The target is a bacterial cupin type-1 domain-containing protein.

Target sequence: MSRAADANNQSLADSLIPLSAPFEDARGSIQTLVDGGIQSVQVITSKAGSIRANHYHRSDSHYMYVVKGTMKYFHRPTGDTSVPKWLMVKEGQMVFTPPLVEHAVEFLEDSVFINITGKPRDQGSYEDDLVRVELYKPAGKSS

Starting nanobody, numbered sequentially along the chain: DVQLQASGGGSVQAGGSLRLSCVASQNIASFYQLGWYRQVPGSQRERVALIVASYEQYAGSVEGRFTISRDNAKNSIYLQMNNLKPEDSAVYYCRAFGFSEYWGQGTQVTVSS

Predicted starting complex, target first:
């Protein structure tokens, strides 16, 4: 049986980054997320029920680390027309989105996440790299 | 700025085993893909085994014989190669991919019949 055809296992494993254990002492803990290549870091808050992304990047990639809350992360390679795969990303977890992967995020509760990118986030560079798609539309919303 | 040092290659008779190691100069936990590729002179570099986030993939020709693994505490990835065949002879390269792509310098594996 071809391992390349095992899309279910691949999609679940492909998204969550297995972070190193945090350093801990009597004062608390330090969690390392990404060690270099960072061009931009954003803290983003999102209300329960909101949707973000619904796009792919031509060349940029990013990590999203959930500080608080829970997000449902949908993804699909560009050009693929199948039902997108998804996983839950919870507090303390991180996902990576490579270039040319459509993704969308639905927040299941009020959430805070850190977005860490490999390309600059100035307006011109961002808009040139972004391609909007309708990967995910929640139930009960039209057009 | 990430450096990868591959080692563990050598000569072995068919049916034998080798274990390749690749040590990174910094934390590997956040890389999206970690893996091993190989190249025979005159051919393109081919995928052997990958860890994509936490999911393992193998080329069909090595499935069941090779096992990729990682040790985040040691910033290392490994390739256990069992039941080696002459067609496994190649230079083996480790790769790390995230915001950028990094390659090790390669380690030669030679399997004699």
């Amino acid at each position: 049986m071809s391992r390349a055809a095992d899309a279910n296992n691949q999609s679940l494993a492909d998204s969550l980054i297995p972070l190193s254990a945090p350093f801990e002492d009597a004062r608390g803990s330090i969690q390392t997320l990404v060690d270099g290549g960072i061009q931009s870091v954003q803290v983003i808050t999102s209300k329960a029920g909101s949707i973000r992304a619904n796009h792919y990047h031509r060349s940029d990639s990013h990590y999203m680390y959930v500080v608080k809350g829970t997000m449902k992360y949908f993804h699909r390679p560009t050009g693929d027309t199948s039902v997108p795969k998804w996983l839950m990303v919870k507090e303390g977890q991180m996902v990576f989105t490579p270039p040319l992967v459509e993704h969308a995020v639905e927040f299941l509760e009020d959430s805070v996440f850190i977005n860490i990118t490999g390309k600059p986030r100035d307006q011109g560079s961002y808009e040139d790299d972004l391609v909007r798609v309708e990967l995910y539309k929640p139930a009960g919303k039209s057009s | 700025d990430v450096q990868l040092q591959a080692s563990g290659g050598g000569s072995v008779q068919a049916g034998g085993s080798l274990r390749l190691s690749c040590v990174a100069s910094q934390n590997i936990a956040s890389f999206y893909q970690l893996g091993w590729y190989r190249q025979v002179p005159g051919s393109q570099r081919e995928r052997v085994a990958l860890i994509v986030a936490s999911y393992e993939q193998y080329a069909g020709s090595v499935e069941g014989r090779f096992t990729i693994s990682r040790d985040n505490a040691k910033n290392s990835i490994y390739l256990q190669m069992n039941n080696l065949k002459p067609e496994d002879s190649a230079v083996y390269y480790c790769r790390a991919f995230g915001f950028s792509e990094y390659w090790g310098q390669g380690t030669q594996v030679t399997v004699s019949s």

All the structures and binding effects described here are computed, not measured.

What does S30Y do in the nanobody's CDR1?

Prediction: The mutant binds better and becomes the best design so far. Serine lies against the target's V34 and uses its backbone to hydrogen-bond with target Y63. Tyrosine keeps those interactions, reaches D35 and Y63 with its larger side chain, and adds a hydrogen bond to the backbone of G36. The ring probably covers surface that serine leaves open.

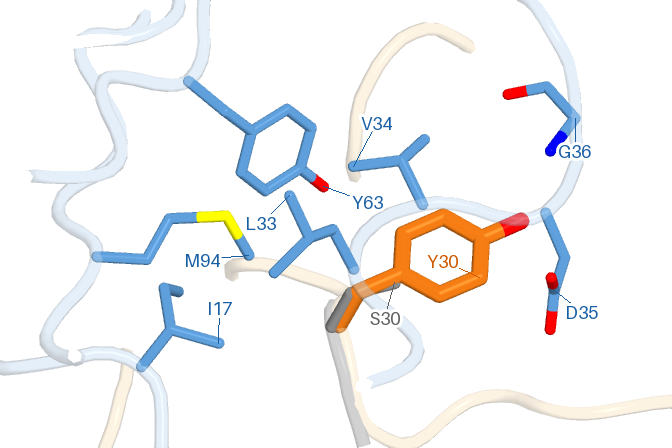
S30Y near target V34, D35, G36 and Y63, with the old side chain gray, the new one orange and target residues blue. The close-ups each come from a single predicted structure, whose polar contacts are dashed; the text follows the consensus of the predictions, so the two can differ.

How does A53Y fare in CDR2?

Prediction: It is harmless but no improvement, so it is set aside. Alanine contacts only the target's S15. Tyrosine spreads across S11, S15 and I17 and hydrogen-bonds to the backbone of F96. The nanobody also repositions, bringing its F99 against target S61. These added contacts do not explain the flat result.

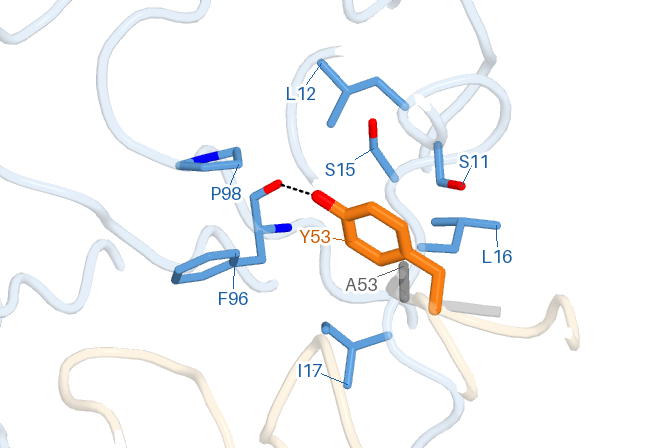
A53Y beside target S11, S15, I17 and F96.

What happens with Y32V in CDR1?

Prediction: The mutant binds far worse. Tyrosine rests against the target's F96 and P98, whose rings make good partners for an aromatic side chain. With valine, the complex can no longer be modelled reliably. A short, branched side chain probably cannot span this patch.

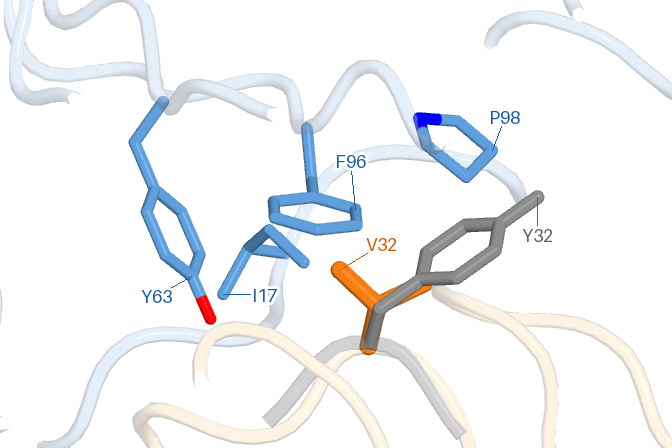
Y32V laid onto the earlier design's pose, near target F96 and P98.

What is the effect of Y55V in CDR2?

Prediction: This mutation is helpful and joins S30Y in the best design so far. The tyrosine only grazes the target's D14, whereas valine settles against both A13 and D14. A compact side chain may fit more closely along this loop.

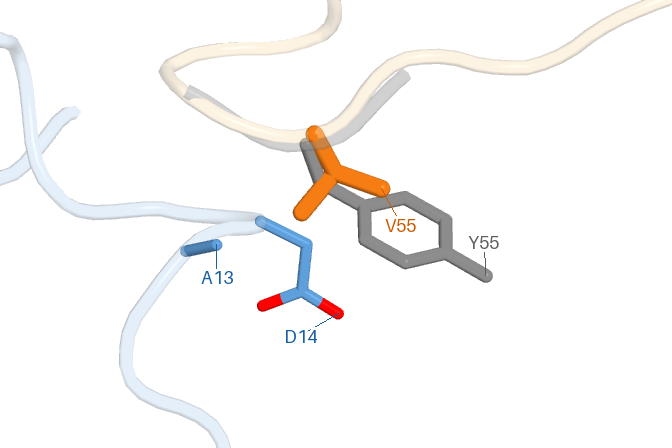
Y55V next to target A13 and D14.

What about A29G in CDR1 together with A53Y and Q57Y in CDR2?

Prediction: The triple mutant binds better, and all three mutations are carried forward. Like the alanine before it, G29 only brushes the target's loop around P18. Y53 extends alanine's contact with target D14 and S15 to L16 and I17, and hydrogen-bonds to the F96 backbone. Y57 reaches target M1 and R3, where glutamine had no lasting partner.

Elsewhere, the nanobody's N27 gains a hydrogen bond to target S20, and its framework residue N72 meets S20 and bonds to the P18 backbone. Its V55 loses close contact with D14. The broader footprint may explain the gain, but no single mutation can take the credit, especially as A53Y alone was neutral in an earlier design.

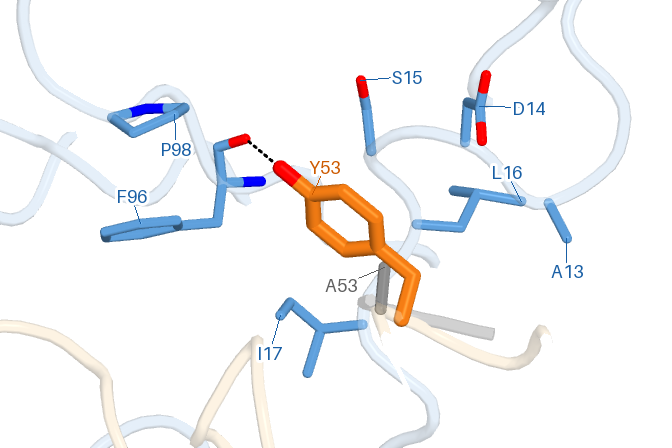
A53Y among target D14, S15, L16, I17 and F96.

How do V55I and Y57V in CDR2 combine with F99I in CDR3?

Prediction: Together they make binding much worse. Position 55 stays at the fringe of the interface, and V57 gives up the target's M1 and R3. F99 had filled a largely nonpolar patch formed by target G37, I38, Y63, F96, I116, T117 and G118, but isoleucine loses I38, F96 and I116. Either loss could matter, and this mutant cannot separate them.

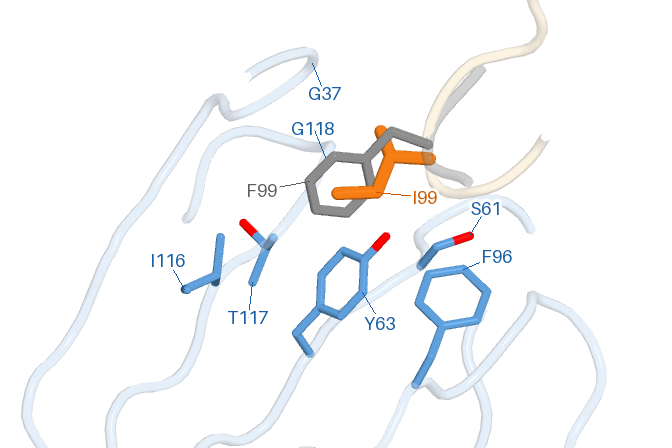
F99I among target G37, Y63, F96, I116, T117 and G118.

Does Y58N in CDR2 change anything?

Prediction: Binding is about the same, and the mutation is not kept. Tyrosine skims the target's M1, and asparagine skims S2. With so little contact either way, the ring appears dispensable.

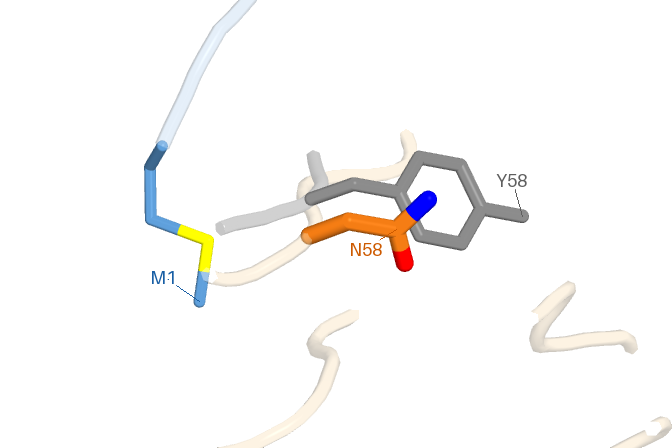
Y58N near target M1.

How does the nanobody respond to Y32I?

Prediction: The mutation is very harmful. Tyrosine's contact with target F96 and P98 gives way to a complex with no dependable arrangement. Isoleucine is larger than valine yet fails similarly, suggesting that hydrophobicity alone is not enough here.

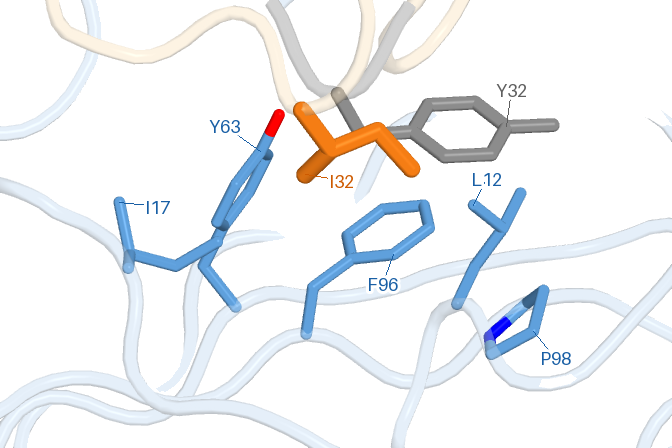
Y32I beside target I17, Y63, F96 and P98.

What does F31I do in CDR1?

Prediction: This mutant binds far worse. F31 makes only glancing contact with the target's I17 and Y63, yet isoleucine leaves the binding geometry uncertain. Such light contact does not explain the loss. The phenylalanine may help shape CDR1, holding its neighbors Y30 and Y32 in place.

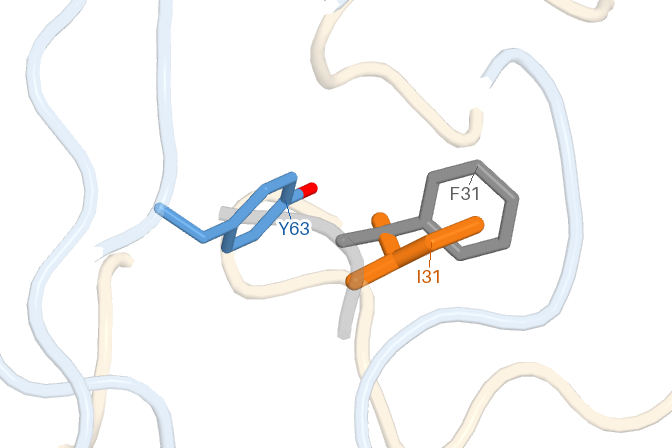
F31I laid onto the earlier design's pose, near target Y63.

And G29S, in the same loop?

Prediction: It is harmless, with no gain, so glycine stays. Both residues lightly touch the target's I17, P18 and S20. The nanobody's N27 loses its hydrogen bond to S20, and its N72 loses contact with that residue too. Those interactions seem expendable, and position 29 does not appear to require glycine.

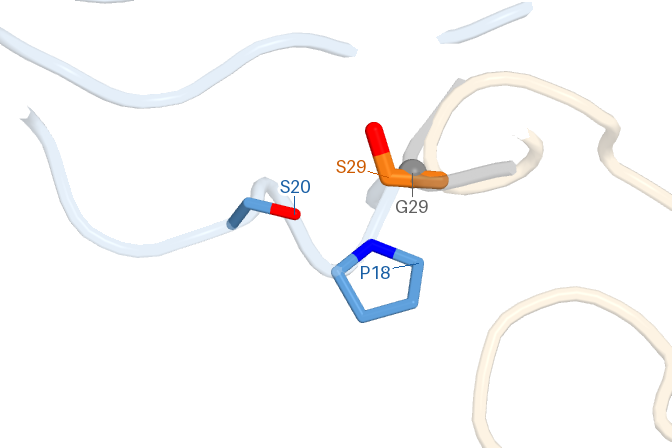
G29S next to target P18 and S20.

What follows from Y32F?

Prediction: Binding is much worse. Phenylalanine keeps contact with target F96 but loses P98. The nanobody sits differently, and its N27 no longer hydrogen-bonds to target D35. Only a hydroxyl has been removed, so that group probably helps seat the ring, although no steady hydrogen bond from Y32 is modelled.

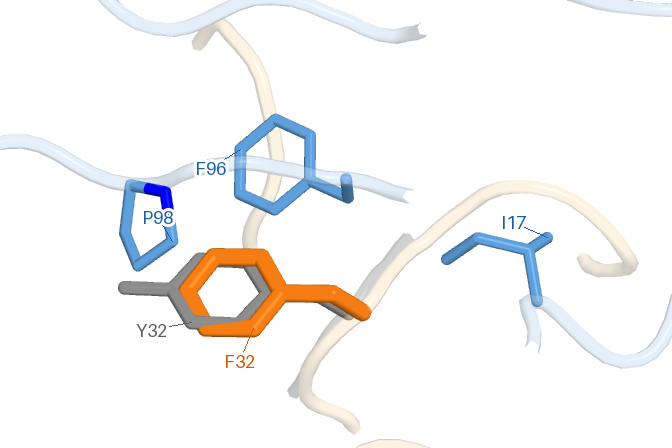
Y32F beside target I17, F96 and P98.

What if N27Y, Y53L and F99L are made together, one in each CDR?

Prediction: The combination is strongly harmful. Y27 trades asparagine's hydrogen bonds to target S20 and D35 for bonds to the backbones of P18 and L19, while lying along L19 and S20. L53 retains only target S15 and cannot make tyrosine's bond to F96. L99 loses target F96 and I116, and the nanobody's N72 lets go of P18 and S20. The two lost aromatic rings are plausible causes, but neither is isolated here.

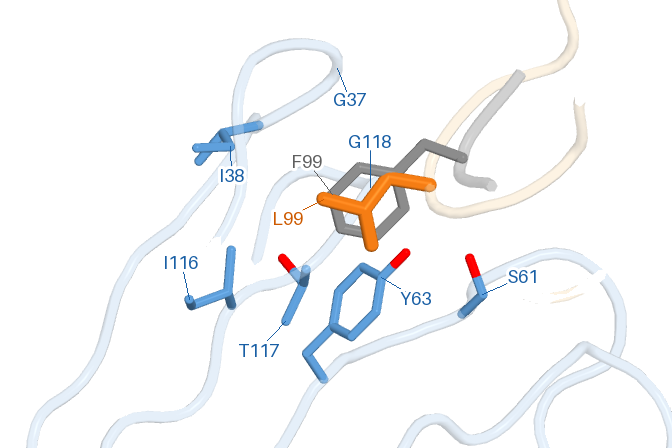
F99L among target G37, I38, Y63, I116, T117 and G118.

How do Y58T and A59F in CDR2 fare alongside F99I?

Prediction: The mutant binds worse. T58 loses a faint contact with target M1, and position 59 has no steady target partner as either alanine or phenylalanine. I99 again misses target I38, F96 and I116, and the nanobody changes position. F99I is the likeliest cause, since it alters the most contact.

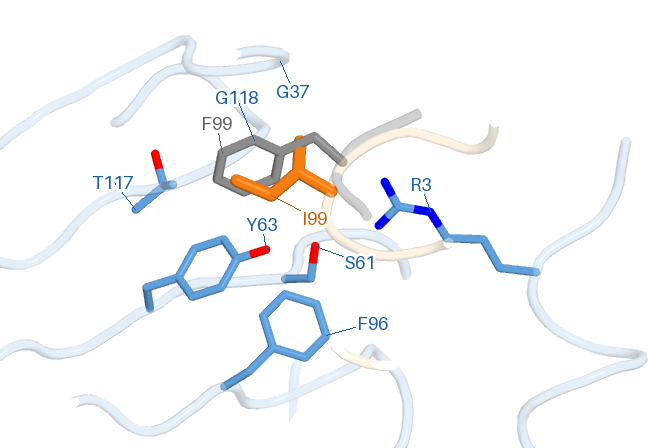
F99I near target G37, Y63, F96, T117 and G118.

What comes of combining F31N, A59V and F99D?

Prediction: These mutations make binding far worse. No trustworthy complex emerges, so the new contacts cannot be read. A59 had no lasting target contact to lose. Asparagine removes the ring at position 31, where isoleucine already fared badly, and aspartate offers a negative charge to the nonpolar patch around target F96 and I116. Either change might be enough.

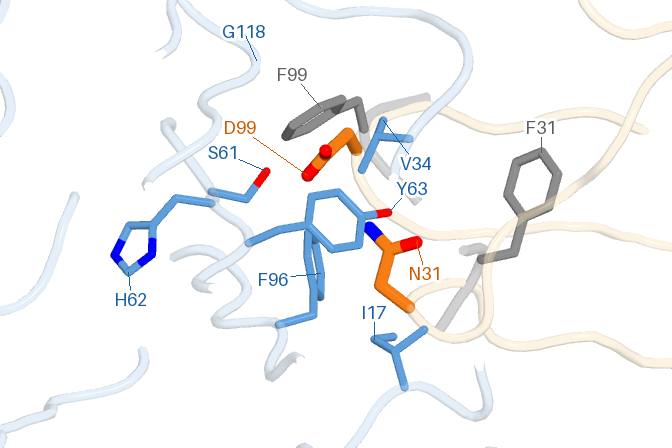
F99D and F31N laid onto the earlier design's pose, near target I17, V34, Y63, F96 and G118.

What difference does Y58F make?

Prediction: Binding is essentially unchanged, and tyrosine stays. Phenylalanine grazes the target's M1 and S2, much as tyrosine grazes M1. Together with Y58N, this suggests that neither the hydroxyl nor the ring matters much at this edge.

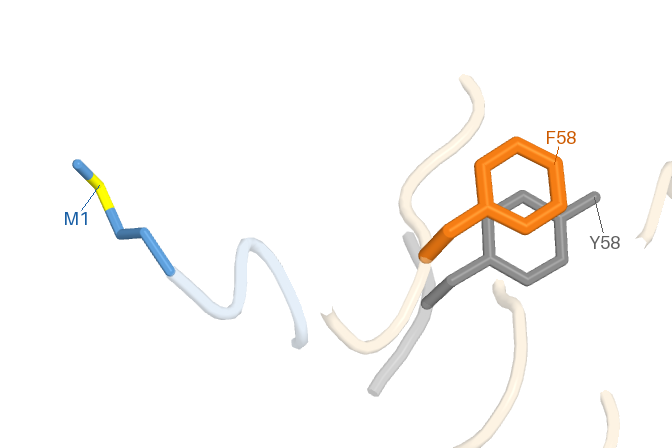
Y58F near target M1.

What happens when Y30S restores the starting residue?

Prediction: The reversal is very harmful. Serine keeps contact with target V34 and Y63, including the backbone hydrogen bond, but loses D35. The nanobody moves, bringing its V52 and Y57 against target L12 and breaking the bond between its N27 and target D35. Tyrosine seems to help hold CDR1 against this part of the target.

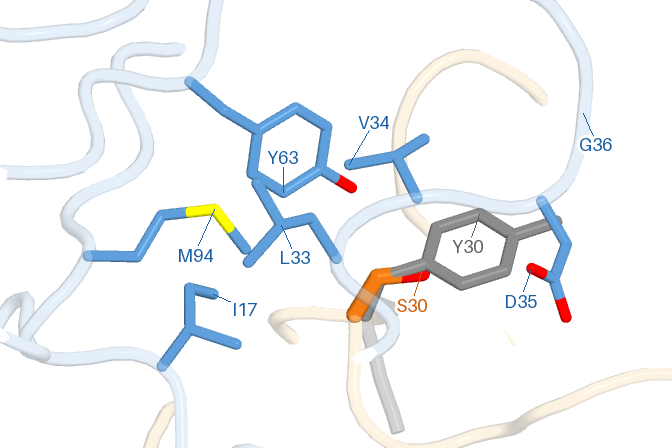
Y30S beside target V34, D35, G36 and Y63.

What does F99I do on its own?

Prediction: It makes binding much worse. Isoleucine still reaches target G37, Y63, T117 and G118, but not I38, F96 or I116. Phenylalanine's broad, flat ring probably fills this patch in a way that a branched chain cannot. This mutation could by itself account for the losses in both earlier combinations containing it, though the contacts do not explain why the one with Y58T and A59F suffers less.

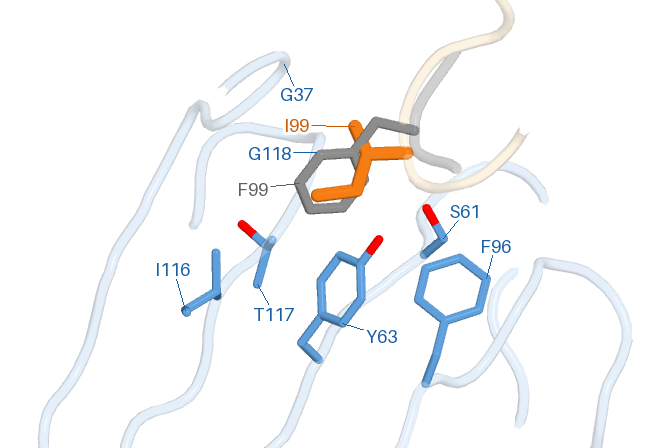
F99I among target G37, Y63, F96, I116, T117 and G118.

How do Q26N and Y30H in CDR1 work with E56Q in CDR2?

Prediction: The mutant binds far worse. Position 26 only brushes target D35 before and after, and position 56 stays clear of the target. H30 touches target L33, V34 and D35 and keeps the backbone bond to Y63, but no longer nestles against that residue. The nanobody's N27 again loses its bond to D35. The resemblance to Y30S points toward Y30H, without isolating it.

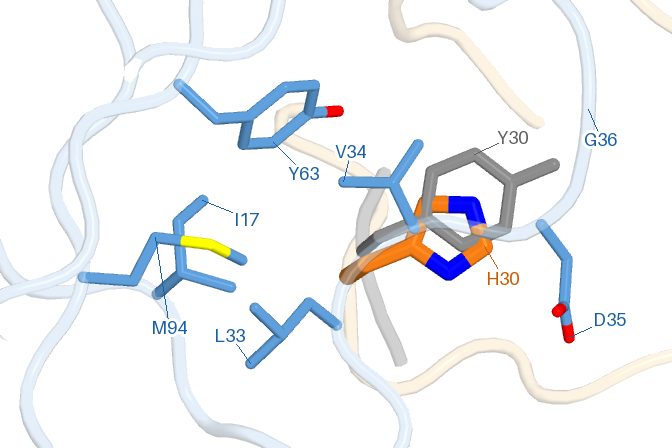
Y30H beside target L33, V34, D35 and Y63.

The best design overall carries A29G, S30Y, A53Y, Y55V and Q57Y. It is predicted to bind far better than the starting nanobody, with a confidently modelled interface.

Final sequence: DVQLQASGGGSVQAGGSLRLSCVASQNIGYFYQLGWYRQVPGSQRERVALIVYSVEYYAGSVEGRFTISRDNAKNSIYLQMNNLKPEDSAVYYCRAFGFSEYWGQGTQVTVSS

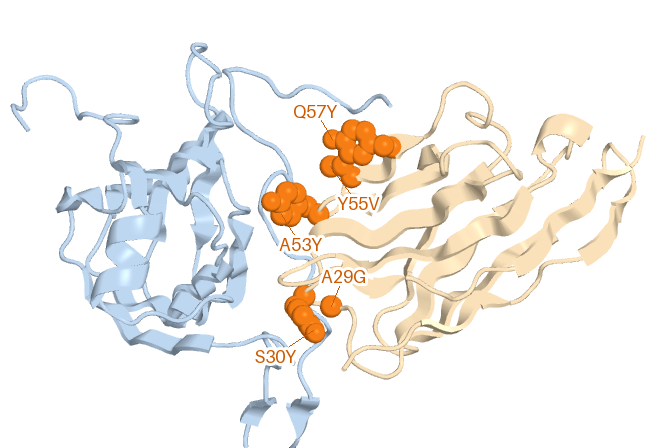
The final complex, with the target pale blue, the nanobody pale orange and side chains that differ from the start as orange spheres.

Against this target, the predictions favor aromatic side chains at a few specific nanobody positions. F99 covers the patch around target I38, Y63, F96 and I116. Y32 meets target F96 and P98, where even phenylalanine falls short. Y30 lies against target V34, D35 and Y63, and F31 matters despite its light contact. Beside them, N27 hydrogen-bonds to target D35, a link lost in several poorly performing mutants.

In CDR2, the predictions favor a compact valine over tyrosine at 55. Tyrosine at 53, along target D14 to I17, and tyrosine at 57, against target M1 and R3, are supported only as part of a combination with G29. Position 58 tolerates asparagine or phenylalanine, and position 29 tolerates serine. The changes to avoid are branched aliphatic replacements at 31, 32 and 99, removal of the Y32 hydroxyl, and shrinking Y30 back to serine.